# Tuning an antibody Fv against a sulfur carrier protein

The starting design is an antibody Fv whose heavy chain (HC) and light chain (LC) both rest against the molybdopterin synthase sulfur carrier subunit from Erythrobacteraceae. Every structure and binding outcome here comes from computation, not experiment.

Target: MKQGIRIVYLGRLAEVAGKPESEIGSSFGELDWPDILAVLDNHVADGLADAVRDERVKVALNGAVLADRESLVARNGDEVAFLPPVSGG

Starting design: VH: QVQLVQSGAEVKKPGSSVKVSCKASGGTFSLAEISWVRQAPGQGLEYLGEVLLRSGKANYNKKFKGRVTITADKSTSTAYMELSSLRSEDTAVYYCARRDFEIDDDPDPEVYWGQGTMVTVSS VL: DVVMTQSPLSLPVTLGQPASISCRSSQSFPESLLFSQLNWFQQRPGQSPRRLIYKNSIPDSGVPDRFSGSGSGTDFTLKISRVEAEDVGVYYCMQELEGSQTFGQGTKLEIK

Modelled complex:
Amino acid sequence: MKQGIRIVYLGRLAEVAGKPESEIGSSFGELDWPDILAVLDNHVADGLADAVRDERVKVALNGAVLADRESLVARNGDEVAFLPPVSGG
Amino acid sequence: QVQLVQSGAEVKKPGSSVKVSCKASGGTFSLAEISWVRQAPGQGLEYLGEVLLRSGKANYNKKFKGRVTITADKSTSTAYMELSSLRSEDTAVYYCARRDFEIDDDPDPEVYWGQGTMVTVSS
Amino acid sequence: DVVMTQSPLSLPVTLGQPASISCRSSQSFPESLLFSQLNWFQQRPGQSPRRLIYKNSIPDSGVPDRFSGSGSGTDFTLKISRVEAEDVGVYYCMQELEGSQTFGQGTKLEIK
Repeated sequence: MKQGIRIVYLGRLAEVAGKPESEIGSSFGELDWPDILAVLDNHVADGLADAVRDERVKVALNGAVLADRESLVARNGDEVAFLPPVSGG
Repeated sequence: QVQLVQSGAEVKKPGSSVKVSCKASGGTFSLAEISWVRQAPGQGLEYLGEVLLRSGKANYNKKFKGRVTITADKSTSTAYMELSSLRSEDTAVYYCARRDFEIDDDPDPEVYWGQGTMVTVSS
Repeated sequence: DVVMTQSPLSLPVTLGQPASISCRSSQSFPESLLFSQLNWFQQRPGQSPRRLIYKNSIPDSGVPDRFSGSGSGTDFTLKISRVEAEDVGVYYCMQELEGSQTFGQGTKLEIK
């Protein structure tokens, strides 16, 4: 069963987003990295897109961390997780 | 406060092309989806395709493949629909419509329609 | 390709009476898909279309309570509980699926 694109915010990114996750519906069926950032900036929370742009933030698509996050293409039914850098506490 | 303003009516000869514009104003979202729908006199609505304003990425109804080109200029918030090799059966009112993305349980963004552009193809 | 079939195509109704319009899709769509949803539009004479219902059953902003949508799978229904003179027009269902929109043929609602 297909669903929208599920965005998961881990660690401090959930605090910036104000929630642990979002789900995005798109008639195009897919969103790329710039599209995702625009959605975060316009629809989720002030400062979230900038926090995610931090190059130390990793992106996982369906559980697989992307070597190049700017190559992200998410389709309806996919999960995109944003993983902040681990600082030990 | 979102408004869609389309270019004016056009009269075209068979075999020529028409390009209709749809300028979006108002709203805070850069990631708008602009759809194009036409309606021949006395007929129903027919989807042509759509474009994502930010990226210029377009999807097309396969029925019009090769004749329709939909583009966007994000700097002017304007979408364009060009239909080539015009025939008399392409006589219709052409509408653009805008919808922003849906997110979670937030209220679905309103759908805004342009005023329509009459394109008459006369031999 | 998805085909949307509306019934009836012409619907004469007495003021104050209920009206019901059916829409059948050639393909079944899961209920939980945000982007794959059934919409209903109203087009009054001489006007641009207006969305009434999205996601099968959710009324759009400013839509009177007398309009309701229901259905799932392949069968969908728009109901008007008490038809008013301003409801005259053509009603379209539209299935939205990943980068494509498909309209039904339209149902012309008239006051008899």

Numbering is sequential along each chain. Binder residues carry HC or LC, and unprefixed residues belong to the target.

The Fv surrounds a target loop, with HC E33, HC E50, HC L52, HC K57 and HC N59 gathered around F28. CDR-H3 makes backbone hydrogen bonds to E23 and G25, while HC L31 and HC R54 meet the helical surface near D35. CDR-L1 lies by K2, E23 and N76, and LC G99 bonds to the backbone of S27.

Each round mutates the best design so far, called the reference. Mutations carry forward only when they improve on it.

## HC V51K/LC F35L

Does HC V51K/LC F35L raise predicted binding? No, it lowers it. HC V51 only grazes F28, whereas LC F35 lies against K2, S26 and N76. The variant cannot be placed reliably, so its contacts offer no explanation.

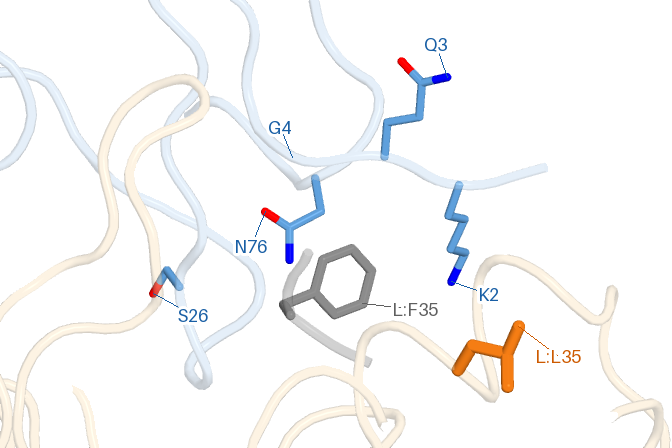
LC F35L is overlaid on the earlier pose near K2, S26 and N76, with the old side chain gray, the new one orange and target residues blue. Each close-up shows one of several predicted models, with close polar atoms joined by dashes; the text follows the consensus of the predictions, so the two can differ.

## HC T28M/E102L

Is the HC T28M/E102L variant predicted to bind less or more avidly than the reference? About equally. HC M28 gives up a faint contact with N42, and HC L102 keeps the backbone bond to G25, which needs no glutamate side chain.

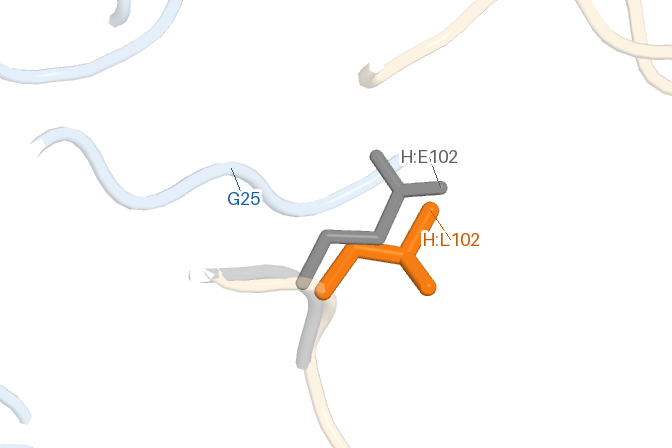
HC E102L is shown beside G25.

## HC F101V/LC L34Y

Would the HC F101V/LC L34Y variant bind better or worse? Better, by prediction, and it becomes the reference. HC V101 keeps I24 and S26 but no longer reaches L31 or V39. LC Y34 exchanges packing on E23 for glancing contacts with Q3 and N76. These contacts do not explain the gain.

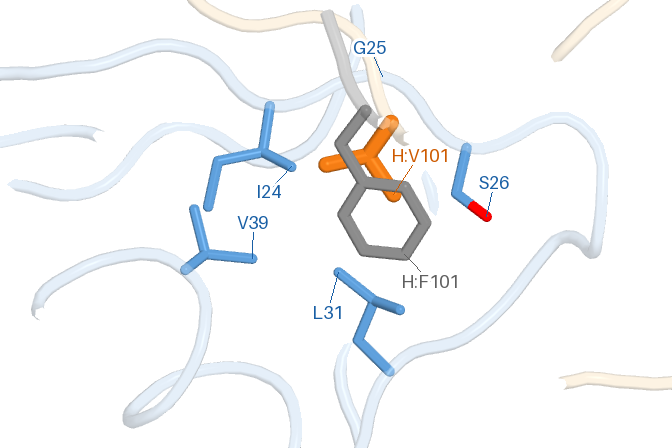
HC F101V is shown with I24, S26, L31 and V39.

## HC S30G/K57R/LC F35Y

With HC S30G/K57R/LC F35Y, is modelled binding tightened or loosened? Seemingly neither. HC R57 adds bonds to E30 while retaining salt bridges to D32 and D35, LC Y35 adds Q3 and S27, and HC G30 stays peripheral. Extra contacts need not bring a benefit.

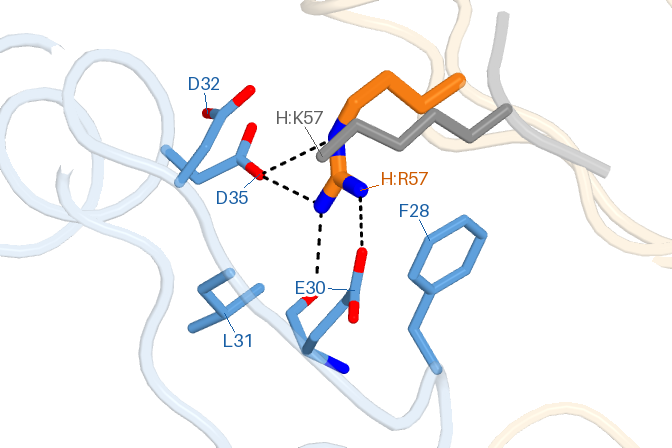
HC K57R is shown with F28, E30, D32 and D35.

## HC E50W/N59W

Does HC E50W/N59W raise computed binding? It lowers it instead. Both original residues touch F28, but only HC W50 does afterward, and HC K57 loses that ring too. Two tryptophans may crowd the site.

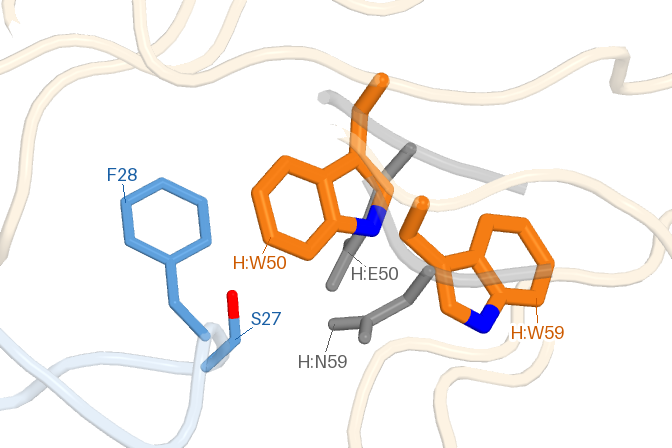
HC E50W/N59W is shown with S27 and F28.

## HC R54V/LC F29L/L33K

Should we expect HC R54V/LC F29L/L33K to bind less or more avidly? More avidly, the prediction says, so all three are kept. HC V54 holds P34 but releases A38, and neighboring HC S55 gains hydrogen bonds to D35, perhaps because valine lets the loop settle. LC L29 still makes no lasting contact, LC K33 now brushes Q3, and LC Y34 picks up E23. No mutation can take sole credit.

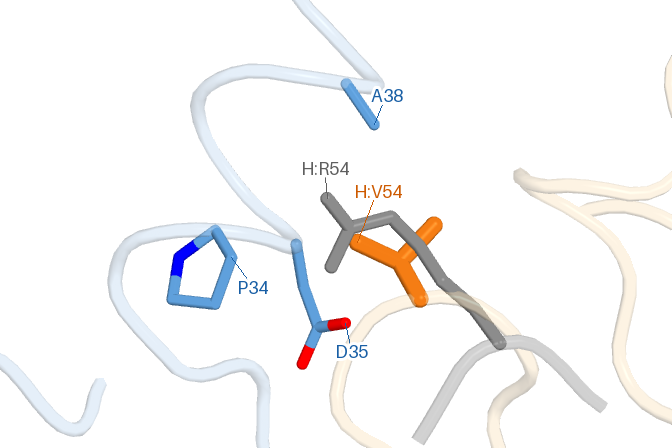
HC R54V is shown with P34, D35 and A38.

## HC L52V/D100S

Would the HC L52V/D100S variant bind better or worse? Worse than the reference, as modelled. The shorter HC V52 keeps F28 but loses L31, and HC S100 lacks the aspartate's hydrogen bond to H43. Either loss could matter.

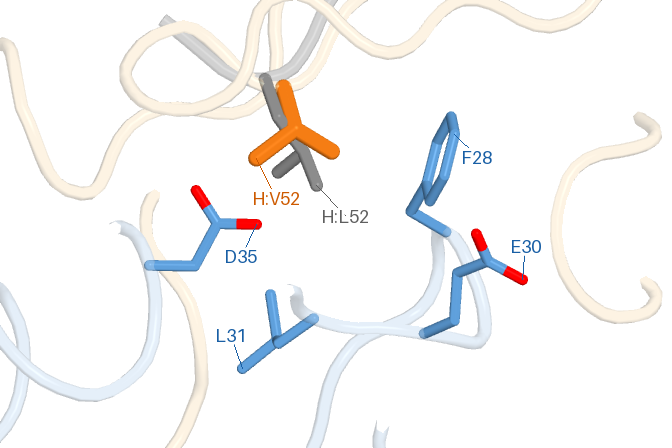
HC L52V is shown with F28 and L31.

## HC K57L/I103K

With HC K57L/I103K, is predicted binding tightened or loosened? Greatly loosened, by the look of it. The mutations remove the charge that pairs with E30 and D32 and put a charge where isoleucine meets H43. Both are plausible causes, but no dependable pose emerges to distinguish them.

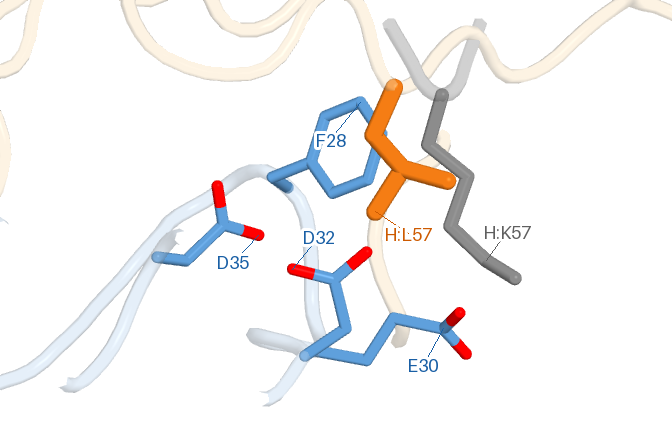
HC K57L is shown with F28, E30 and D32.

## HC S55N/E102W

Does HC S55N/E102W raise modelled binding? No, it lowers it sharply. HC N55 still bonds to D35, but no longer through its own backbone, and nearby contacts with P34 and E30 disappear. HC W102 keeps the G25 bond and adds I24. A disturbed CDR-H2 may be responsible, though the tryptophan cannot be excluded.

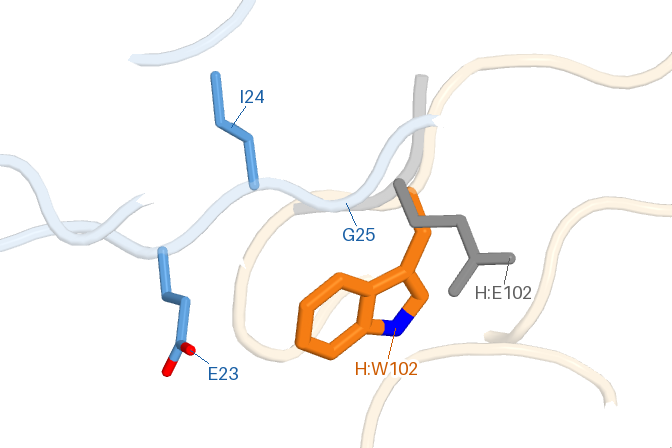
HC E102W is shown with E23, I24 and G25.

## LC P30L/F35Y

Is LC P30L/F35Y predicted to bind less or more avidly? Far less avidly. LC Y35 loses the phenylalanine's hold on S26 and N76, and LC Y34 leaves E23. Neither residue at LC position 30 steadily touches the target, so any effect there is probably through loop shape.

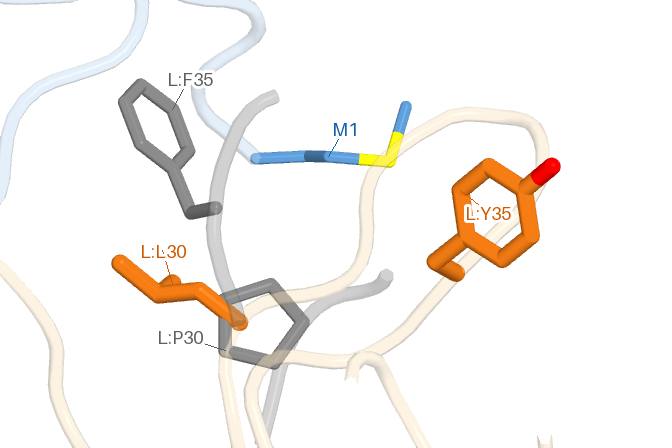
LC P30L/F35Y is shown with M1, the old binder overlaid on the new pose.

## HC L31V/LC F35Y

Would HC L31V/LC F35Y bind better or worse? Better, by computation, making it the new reference. HC V31 keeps A38 and V39 while releasing H43. LC Y35 shifts from S26 to S27 and retains N76, and HC E33 gains a bond to the F28 backbone. LC F35Y has now accompanied flat, poorer and improved results, so its partners appear to matter.

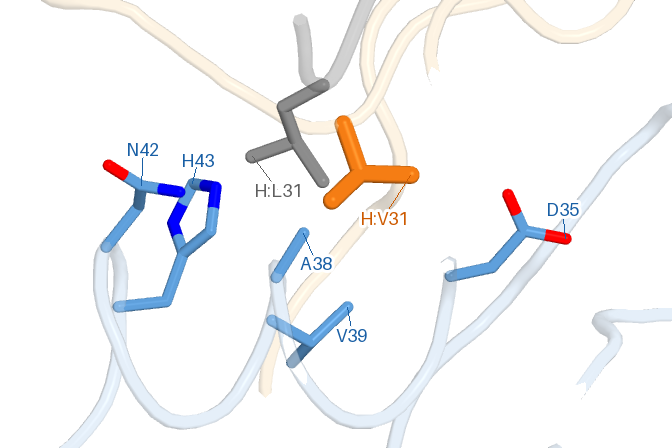
HC L31V is shown with A38, V39 and H43.

## HC V31W/LC E31D/Y34F

With HC V31W/LC E31D/Y34F, is computed binding tightened or loosened? Much loosened, it appears. HC W31 trades A38 and V39 for H43, and CDR-H2 loses L31 and P34. LC F34 keeps the tyrosine's contacts and adds I24, while LC D31 just reaches K2. Excess bulk against the helix is a plausible cause.

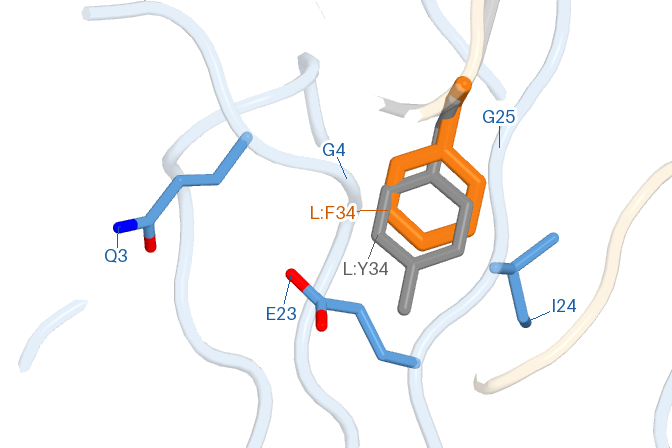
LC Y34F is shown with G4, E23, I24 and G25.

## HC R99K/LC P30L

Does HC R99K/LC P30L raise predicted binding? No, it stays flat. HC K99 loses the arginine's hydrogen bond to S27, perhaps offset by HC D100 bonding to H43. LC L30 remains off the target, and evidently does not always bring a large penalty.

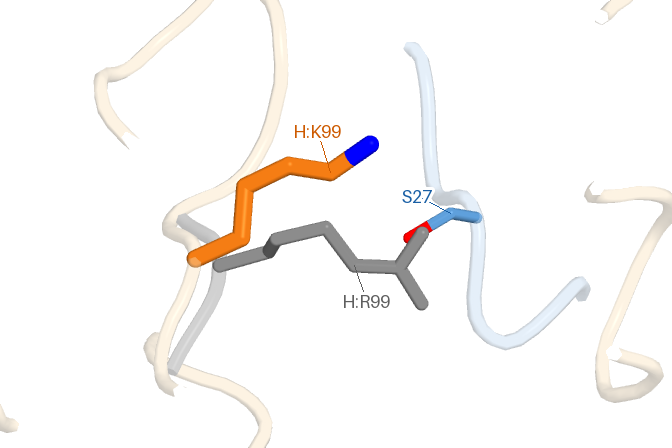
HC R99K is shown beside S27.

## HC N59T/I103P

Would you expect HC N59T/I103P to bind less or more avidly? Far less avidly, in the model. HC T59 still touches F28, but HC P103 swaps I24 for V39, HC V101 also leaves I24, and HC E102 loses its backbone bond to G25. Proline restricts backbone shape and may pull CDR-H3 out of alignment.

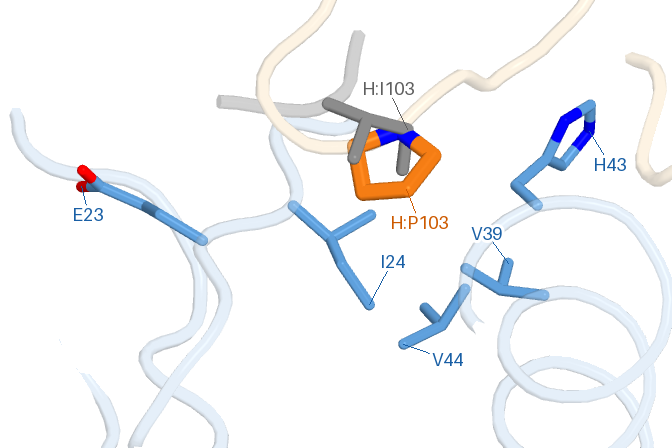
HC I103P is shown with I24, V39 and H43.

## HC E33I/K57R/R99K

Would HC E33I/K57R/R99K bind better or worse? Neither, as the prediction is about the same. HC I33 stays against F28 without bonding to its backbone, and both it and HC K99 forfeit hydrogen bonds to S27. HC R57 preserves the E30 and D32 salt bridges. A new bond from HC N59 to the F28 backbone may compensate.

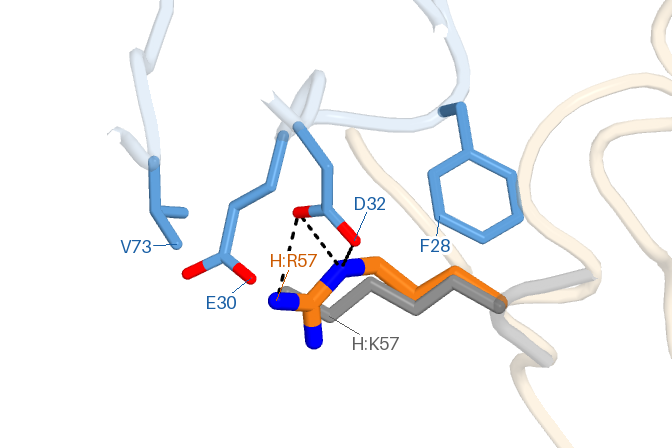
HC K57R is shown with F28, E30, D32 and V73.

## HC L52W/LC E98Q

With HC L52W/LC E98Q, is modelled binding tightened or loosened? Markedly loosened, it seems. HC W52 still meets F28 and L31, but HC E33 loses its bond to F28 and HC S55 its backbone bond to D35, suggesting crowding. LC Q98 keeps G29 but loses N76, which may also contribute.

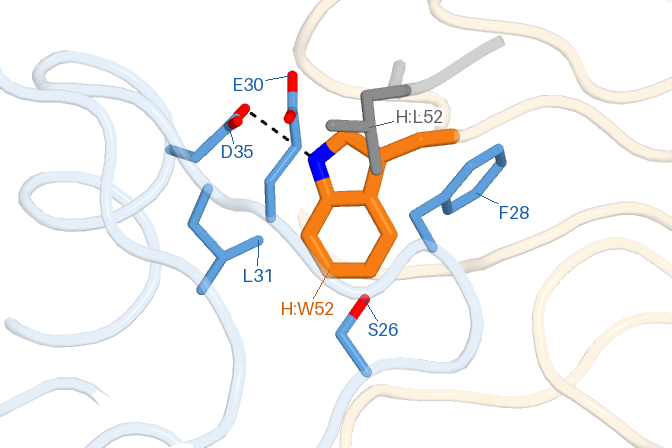
HC L52W is shown with F28, L31 and D35.

## HC V54R/LC S32N/Y34F

Does HC V54R/LC S32N/Y34F raise computed binding? No, it lowers it. HC R54 moves from A38 to D35, and HC S55 loses the D35 bonds that arrived with valine, supporting the idea that arginine interferes here. LC F34 keeps the same contacts, and LC N32 now skims Q3.

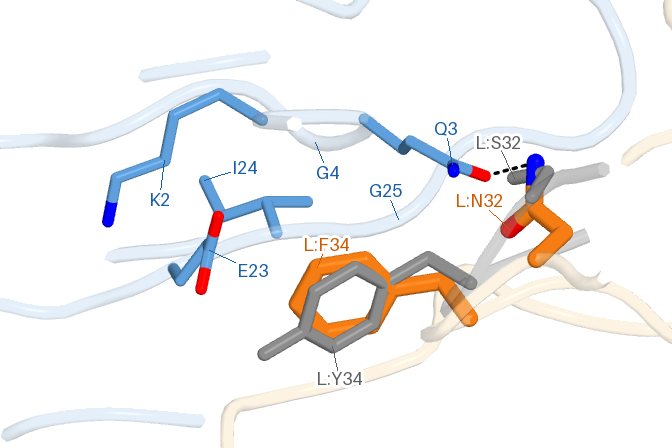
LC S32N/Y34F is shown with Q3, G4, E23 and G25.

## What this target wants

The best design carries HC L31V/R54V/F101V and LC F29L/L33K/L34Y/F35Y. It is predicted to bind far better than the start, with moderate confidence in the modelled interface.

Final design: VH: QVQLVQSGAEVKKPGSSVKVSCKASGGTFSVAEISWVRQAPGQGLEYLGEVLLVSGKANYNKKFKGRVTITADKSTSTAYMELSSLRSEDTAVYYCARRDVEIDDDPDPEVYWGQGTMVTVSS VL: DVVMTQSPLSLPVTLGQPASISCRSSQSLPESKYYSQLNWFQQRPGQSPRRLIYKNSIPDSGVPDRFSGSGSGTDFTLKISRVEAEDVGVYYCMQELEGSQTFGQGTKLEIK

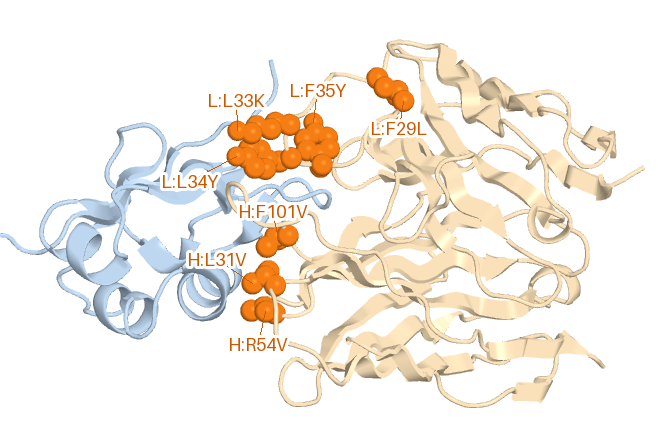
The final complex shows the target in pale blue, the binder in pale orange and the mutated side chains as orange spheres.

The predictions favor enclosing F28 with HC E33, HC E50, HC L52 and HC N59, with the leucine also reaching L31. Beside them, either lysine or arginine at HC position 57 suits the acidic E30 and D32. Against the helical surface, they favor compact valines at HC positions 31 and 54, with HC S55 bonding to D35.

Along E23 to G25, the favored design pairs backbones through HC E102 and HC D104, sets the nonpolar HC V101 and HC I103 against I24, and bridges HC D104 to K19. LC Y34 covers G4, E23 and G25, LC Y35 and LC E98 meet N76, and LC G99 bonds to the backbone of S27 and F28. Side-chain hydrogen bonds to S27 appear more dispensable.

The predictions discourage tryptophan around F28 or against the helix, shortening HC L52, removing the charge at HC position 57, replacing HC S55, and putting lysine or proline at HC position 103. Because every round combines mutations, each of these preferences remains an inference.